Student: How does an antibody grip a surface where a few hydrophobic side chains lie among arginines, glutamates and histidines? It has to cover the greasy parts while accommodating charges of both signs. That is the problem at this mostly helical site on a winged helix-turn-helix transcriptional regulator from Acidobacteriota.

The target is: MPTEMTTLADSETMIPPDAGENVYDDGHLRVEHDNYYVSLDGRTLKLPRKEFLILSRLARNPDRIVPAEDIWLHAWGSRAPFNAESLHVHIYRLRQRLGPAGLRIETMINVGYRLMAPARGGNAASGHEG

The starting Fv is: VH: QVQLVQSGAEVKKPGASVKVSCKASGYTFTFYLMHWVRQAPGQGLEWMGWIFPGDGDTNYAQKVQGRVTMTADTSTSTAYMDLRSLRSDDTAVYYCARAERDIPMPVWGQGTTVTVSS VL: DIVMTQTPLSLSVTPGQPASISCKSSQSLLRSYNGNSLYWYLQKPGQPPQLLIYEASKRASGVPDRFSGSGSGTDFTLKISRVEAEDVGIYYCMQDLGEPNTFGQGTKVEIK

Here is the predicted structure of the unmutated complex.
């Protein structure tokens, strides 16, 4: 049962009141899904809309493979035919804009992509990420 | 078969502009980045930037930022590189190079020599 | 910018003998996917560059098996097991980990 009570009391008062499932935050990369907002190490990062939607989709399921077709549907919608090559170019551009965090976007050949949380175990085990 | 065929040699005076074309064939033009790389006489390779013909997005090397415009005409599958305010040190062979999925520059155009002299 | 440093800058080789070219990057080129973002090109006289090696160690299509790439992180090597006359030209390493893409200074290989 709750060995974490003391830790929570000391640290929680400094954290902005964001909803957990609407925010991915691994200490370096922060994505606010509903706000179309991204920051790297506290600095706002401006992304084109499709790159943001791709990142947002990956960040909702960190450490898990997201099929390429699911990423496409999220970013392009159901009326655009799936195009793996175009998705790959957008992933390339996204990786470049994310700097070191872009290295954590993993290609799963012929399947899709995965955003790896930093460090072993990742921040997904904390109570602060959605 | 993927091919990139570039426009012919140009001789320009300082202060002028040059527009080099790169006509692509053998693949879907709008699906891949197109890089531009130049090589001054007797020198190494210098990346100038890229264009994505699918949406017109570009990224330019700092050294040419403000003087270069890269465009693409999807109806003719042709990329263009326009370099303005030419100086003698812009004398070079200019290459287009198409990216591939995980390989940035596997296919290159034949090169376009641009000579800037009075 | 990621600085790519090649050594030697020039190499004169007896035909049939091996050649080795070093490329060092100012930061690690290793990715969590697809290995190292390191590529080798050969520019033969009067020609555009042509891809030899991708991802540090994989030969491009049509490249003879006398060419091999090795290394990881910041230190990379291109080896030619037996230099032939058609291998004359300038060899470049290039990184695509971050923009701007940057090339080494080039290594001119010639037959003595």
């Amino acid at each position: 049962m709750p060995t974490e009570m003391t830790t929570l009391a000391d640290s929680e008062t400094m954290i902005p009141p964001d909803a957990g499932e609407n925010v991915y935050d691994d200490g370096h990369l922060r994505v606010e899904h509903d706000n179309y907002y991204v920051s790297l190490d506290g600095r706002t990062l401006k992304l084109p809309r499709k790159e943001f939607l791709i990142l947002s989709r990956l960040a909702r399921n960190p450490d898990r493979i997201v099929p390429a077709e699911d990423i496409w549907l999220h970013a392009w919608g159901s009326r655009a035919p799936f195009n793996a090559e175009s998705l790959h170019v957008h992933i390339y551009r996204l990786r470049q804009r994310l700097g070191p965090a872009g290295l954590r976007i993993e290609t799963m050949i012929n399947v899709g992509y995965r955003l790896m949380a930093p460090a072993r175990g990742g921040n997904a085990a904390s109570g602060h990420e959605g | 078969q993927v091919q990139l065929v570039q426009s012919g040699a140009e001789v320009k005076k300082p202060g002028a502009s040059v527009k080099v074309s790169c006509k692509a064939s053998g693949y879907t033009f709008t699906f891949y980045l197109m890089h531009w790389v130049r090589q001054a006489p007797g020198q190494g390779l210098e990346w100038m930037g890229w264009i994505f013909p699918g949406d017109g997005d570009t990224n330019y090397a700092q050294k040419v930022q403000g003087r270069v415009t890269m465009t693409a005409d999807t109806s003719t599958s042709t990329a263009y590189m326009d370099l303005r305010s030419l100086r003698s040190d812009d004398t070079a062979v200019y290459y287009c190079a198409r990216a591939e999925r995980d390989i940035p520059m596997p296919v290159w155009g034949q090169g376009t020599t641009v000579t800037v002299s009075s | 910018d990621i600085v790519m440093t090649q050594t030697p800058l020039s190499l004169s080789v007896t035909p049939g003998q091996p050649a080795s070219i070093s490329c060092k990057s100012s930061q690690s080129l290793l990715r969590s996917y697809n290995g190292n973002s390191l590529y080798w090109y050969l520019q033969k006289p009067g020609q555009p560059p042509q891809l030899l090696i991708y991802e540090a160690s994989k030969r491009a299509s049509g490249v003879p098996d006398r060419f091999s790439g090795s290394g990881s992180g910041t230190d990379f090597t291109l080896k030619i097991s037996r230099v032939e006359a058609e291998d004359v030209g300038i060899y470049y390493c290039m990184q695509d980990l971050g923009e701007p893409n940057t090339f080494g200074q080039g290594t001119k290989v010639e037959i003595k």

Tutor: All structures and binding outcomes here are computed, not measured. Numbering runs sequentially along each chain, without an antibody numbering scheme. Binder residues carry VH or VL, and each step mutates the reference, meaning the best design so far.

Student: Does VH D55L give the target a stronger partner than the starting design?

Tutor: No, a far weaker one is predicted. In CDR-H2, the aspartate forms a salt bridge with target R93. Leucine cannot pair with that charge, which may be why the variant has no reliable bound structure.

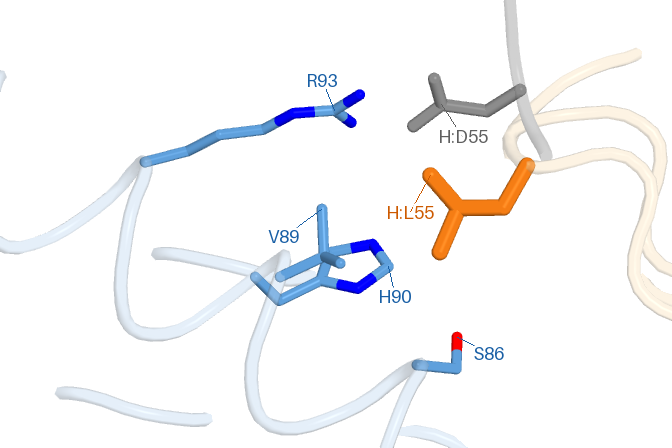
VH D55L is shown with the old side chain in gray, the new one in orange, and target S86, V89, H90 and R93 in blue. These views use one predicted model apiece and draw its polar contacts as dashes; the text counts only contacts that most of the models share.

Student: Tell me plainly whether VH F31N helps or harms binding.

Tutor: It helps greatly in the prediction and becomes the reference. The CDR-H1 phenylalanine rests against target N83 and E85. Asparagine keeps the E85 contact and hydrogen-bonds to N83, so a small amide seems to suit this polar patch better. Elsewhere, VL S32 gains a hydrogen bond to target E106, and VL Y33 meets target L103.

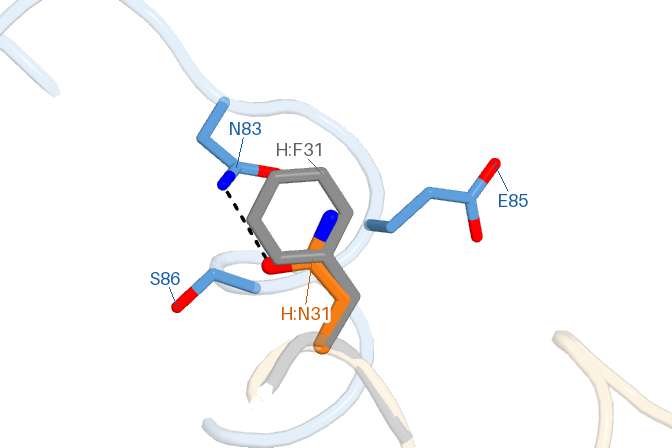
VH F31N is shown with target N83, E85 and S86.

Student: Compare VL Y33S with the reference: which binds more tightly?

Tutor: The reference, by a large predicted margin. This CDR-L1 tyrosine hydrogen-bonds to target R95 and lies against R95, L103 and E106. Serine keeps a hydroxyl but probably lacks the reach and surface of the ring, and no trustworthy pose emerges.

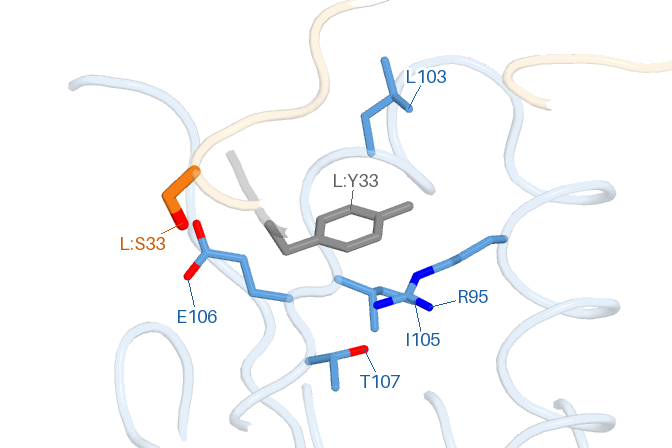
VL Y33S is laid onto the earlier design's pose, beside target R95, L103, I105, E106 and T107.

Student: Could you check whether VL Y33N makes a stronger partner?

Tutor: No, a much weaker one, as modelled. Asparagine retains only the contact with target E106, and VH D102 loses its hydrogen bond to target H88. Polarity alone apparently cannot replace the tyrosine.

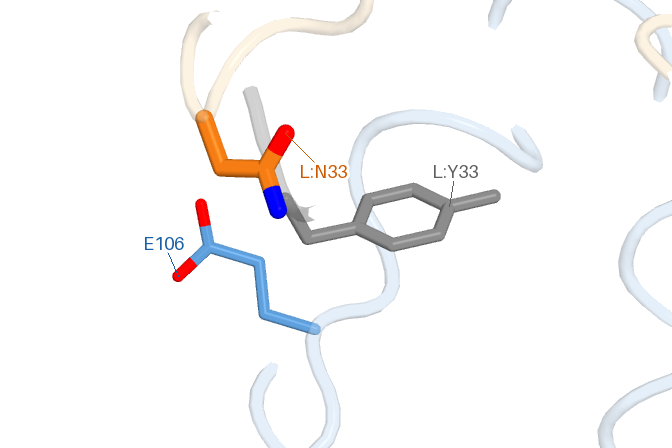
VL Y33N is shown with target E106, the old binder laid onto the new pose.

Student: Does VH D102H help or harm?

Tutor: Neither, really: predicted binding is about the same, so the reference stays. Histidine gives up the CDR-H3 aspartate's hydrogen bond to target H88 and finds no lasting partner. VL Y33 also leaves target L103, but VH R101 gains a salt bridge with target E85, perhaps offsetting the losses.

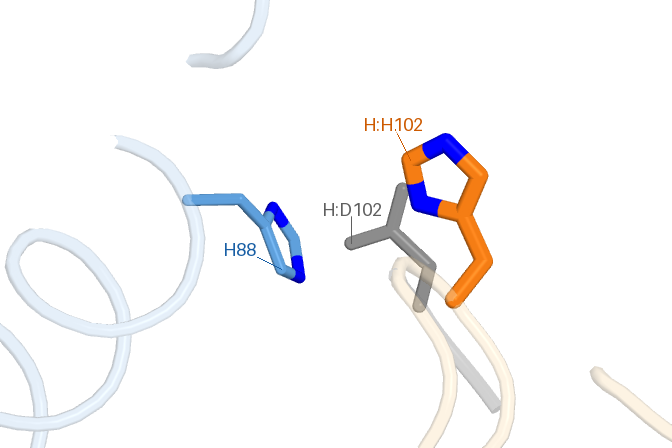
VH D102H is shown with target H88.

Student: Which binds more tightly, VH D55G or the reference?

Tutor: The reference is expected to, by far. Glycine removes the carboxylate that pairs with target R93, and the complex cannot be placed with confidence. Since leucine fares similarly, the missing salt bridge is a likelier cause than size.

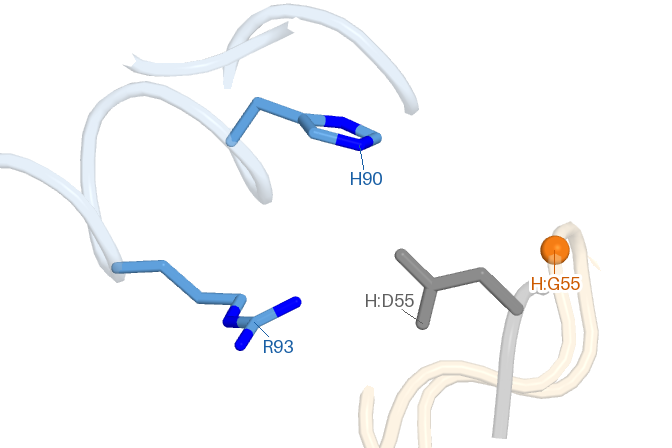
VH D55G is shown with target H90 and R93.

Student: Would VH E100Y give the target a stronger partner?

Tutor: Yes, it is predicted to, and it joins VH F31N in the reference. Neither residue at this CDR-H3 position touches the target consistently. However, VH R101 gains a salt bridge with target E85, and VH D102 a backbone hydrogen bond to target H88. The effect may be indirect, through loop shape or charge, though that same bridge accompanies VH D102H without a net benefit.

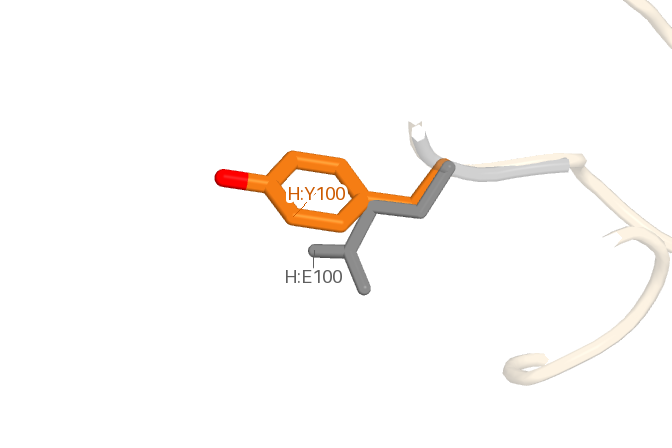
VH E100Y is shown with no target residue close enough to draw.

Student: Plainly, does VH D57N help or harm?

Tutor: It harms predicted binding. This CDR-H2 aspartate sits near the like charge of target E51 but forms salt bridges with target R93 and R97. Asparagine still leans on R93 and loses both bridges, which may cost more than the relief from repulsion returns. VL S32 also switches its hydrogen bond from target E106 to the backbone of target L103.

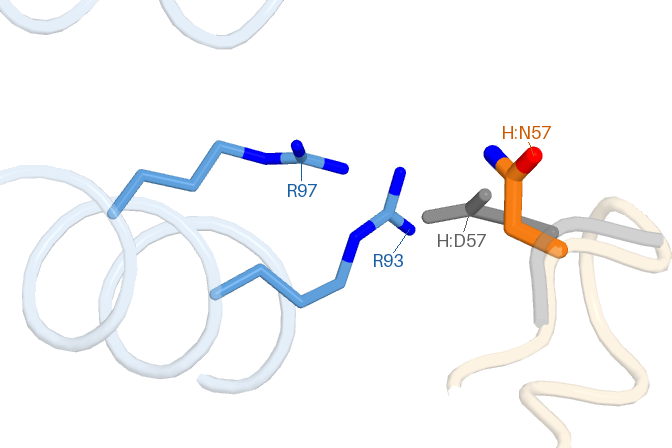
VH D57N is shown with target R93 and R97.

Student: Between VL S32Y and the reference, which holds the target more tightly?

Tutor: The reference, according to the prediction. The CDR-L1 serine touches and hydrogen-bonds to target E106. Tyrosine reaches target R104, M116 and H128 instead, and that new packing apparently fails to repay the lost polar contact.

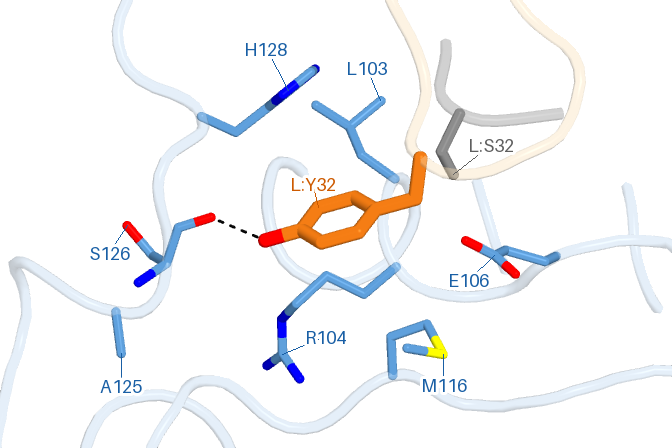
VL S32Y is shown with target L103, R104, E106, M116, A125, S126 and H128.

Student: Is the VL Y33G variant a stronger partner?

Tutor: No, it is computed to be weaker. The tyrosine's hold on target R95 disappears, glycine only grazes target E106 and E129, and VH R101 stops packing against target H88. VL R31 comes near the like charge of R95, while VL N34 gains hydrogen bonds to R95 and the backbone of target T107. Those bonds may explain why the setback is smaller than with serine or asparagine.

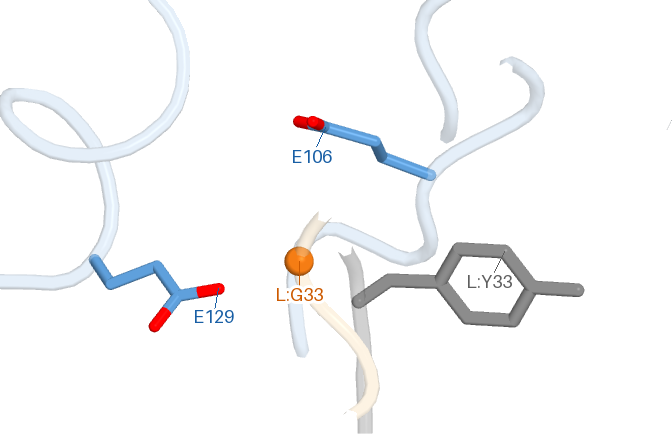
VL Y33G is shown with target E106 and E129, the old binder laid onto the new pose.

Student: Tell me whether VH N31L helps or harms.

Tutor: It harms modelled binding. Leucine is close to asparagine in size and still contacts target E85, but cannot make the hydrogen bond to target N83. That points to the amide as the useful feature.

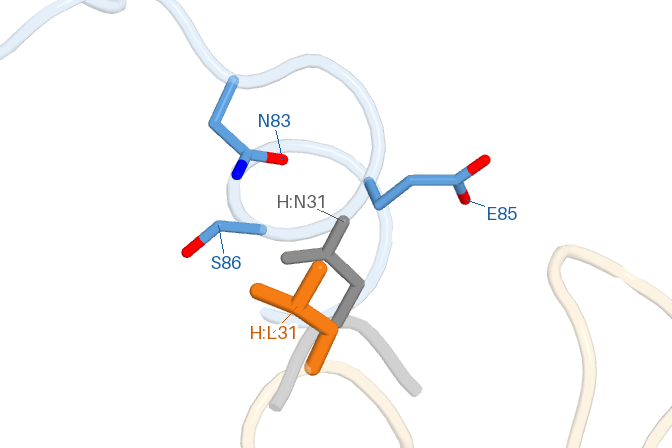
VH N31L is shown with target N83, E85 and S86.

Student: Compare VH R101Y with the reference: which is tighter?

Tutor: The reference, with a wide predicted lead. Tyrosine lies against target E85 and H88 as the CDR-H3 arginine does, but the salt bridge with E85 is gone, suggesting that the positive charge matters. VL S32 again trades target E106 for the backbone of target L103.

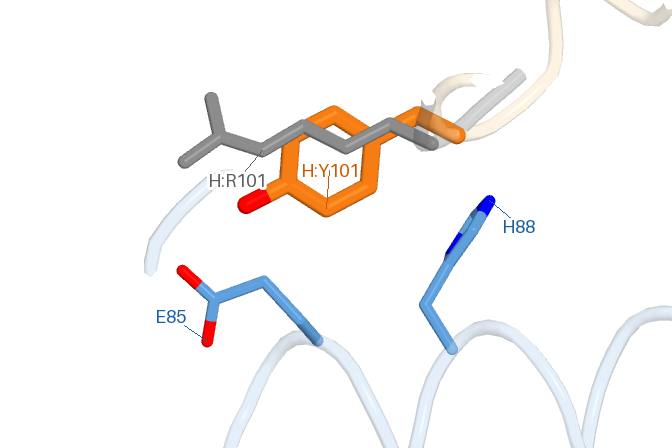
VH R101Y is shown with target E85 and H88.

Student: Could you check whether VL E99L gives a stronger partner?

Tutor: Yes, a stronger one is predicted, and the mutation is carried into the reference. The CDR-L3 glutamate contacts target Q96 and makes a backbone hydrogen bond to it; leucine keeps only the packing. The contacts do not explain the gain, though an uncharged side chain may be easier to shield from water.

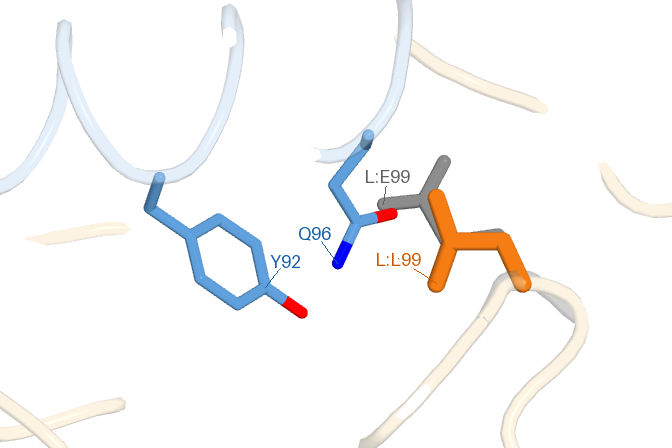
VL E99L is shown with target Y92 and Q96.

Student: Does VH L33A help binding or harm it?

Tutor: It harms it severely in the prediction. This CDR-H1 leucine covers target V89 and Y92, a hydrophobic patch on the helix. Alanine is probably too short to fill that space, and the variant has no dependable pose.

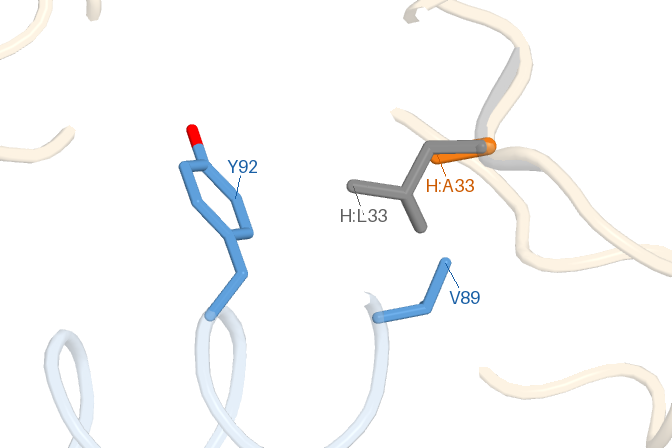
VH L33A is laid onto the earlier design's pose, beside target V89 and Y92.

Student: Which binds more tightly, the VH N31G variant or the reference?

Tutor: The reference is predicted to. Glycine loses the hydrogen bond to target N83 and merely brushes target E85 and V89, although VL Y33 picks up contact with target L103. This again suggests that the amide is worth keeping.

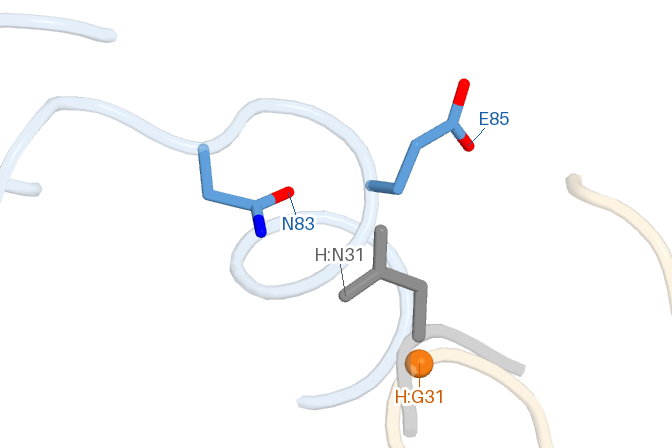
VH N31G is shown with target N83 and E85.

Student: Does VH L33Y offer the target a stronger partner?

Tutor: No, a far weaker one is expected. Where leucine fits against target V89 and Y92, tyrosine yields no convincing arrangement. Its ring may be too bulky; taken with alanine, that suggests a narrow tolerance for size.

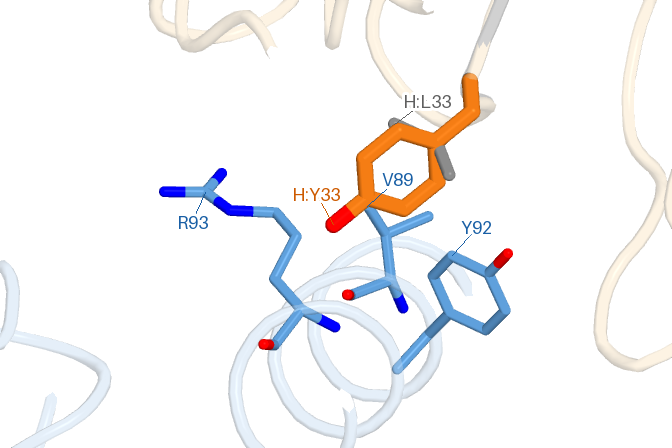
VH L33Y is laid onto the earlier design's pose, beside target V89, Y92 and R93.

Student: Tell me plainly whether VH D57Y helps or harms.

Tutor: Neither, really; it looks equivalent in the prediction and is not kept. Tyrosine loses the salt bridges to target R93 and R97, but avoids the like charge of target E51, stays against R93 and adds contact with target P48. That extra packing may supply compensation that asparagine lacks, so a negative charge is not essential here.

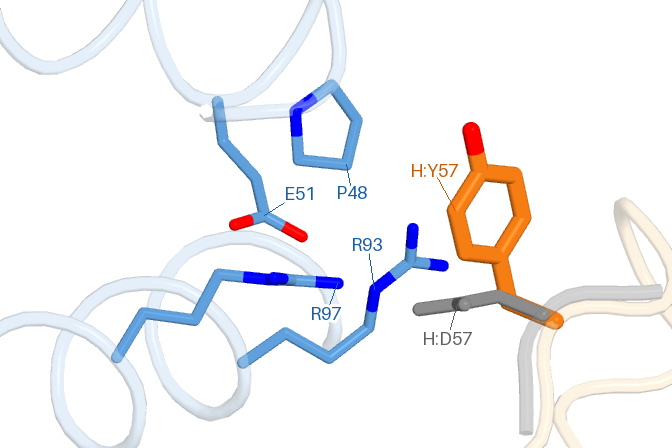
VH D57Y is shown with target P48, E51, R93 and R97.

Student: Which design ranks highest overall?

Tutor: The one combining VH F31N/E100Y with VL E99L. It is predicted to bind far better than the start, with a confidently modelled interface.

Its sequence is: VH: QVQLVQSGAEVKKPGASVKVSCKASGYTFTNYLMHWVRQAPGQGLEWMGWIFPGDGDTNYAQKVQGRVTMTADTSTSTAYMDLRSLRSDDTAVYYCARAYRDIPMPVWGQGTTVTVSS VL: DIVMTQTPLSLSVTPGQPASISCKSSQSLLRSYNGNSLYWYLQKPGQPPQLLIYEASKRASGVPDRFSGSGSGTDFTLKISRVEAEDVGIYYCMQDLGLPNTFGQGTKVEIK

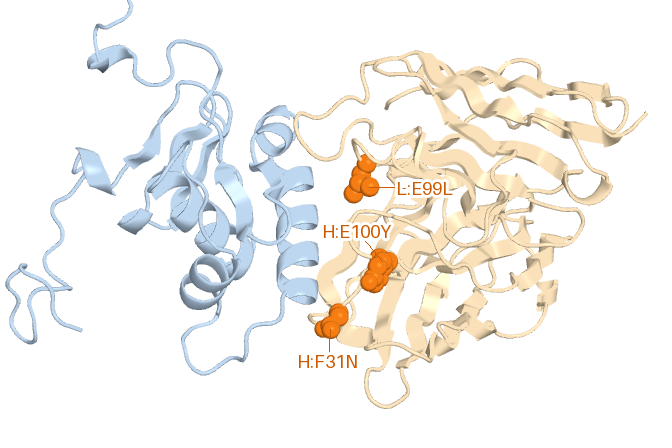
The whole final complex is shown with the target pale blue, the binder pale orange, and the side chains of VH F31N/E100Y and VL E99L as orange spheres.

Student: So what does this target want from a binder?

Tutor: The predictions favor a fitted hydrophobic contact surrounded by matched polar partners. That means a medium aliphatic side chain, VH L33, against target V89 and Y92; an acid, VH D55, for target R93; and a base, VH R101, for target E85. They also favor the ring and hydroxyl of VL Y33 at target R95, the amide of VH N31 at target N83, and the small hydroxyl of VL S32 at target E106.

VH Y100 and VL L99 are preferred to glutamates, for less certain reasons. VH position 57 accepts aspartate or tyrosine better than asparagine, and VH position 102 tolerates histidine in the design where it is tried. VH Y32, W50 and F52 and VL D96 and L97 also line the interface, but no mutation tests them.

To preserve predicted binding, avoid removing the charge of VH D55 or VH R101, shrinking VL Y33, making VH L33 much smaller or larger, putting bulk at VL S32, or giving up the hydrogen bond of VH N31.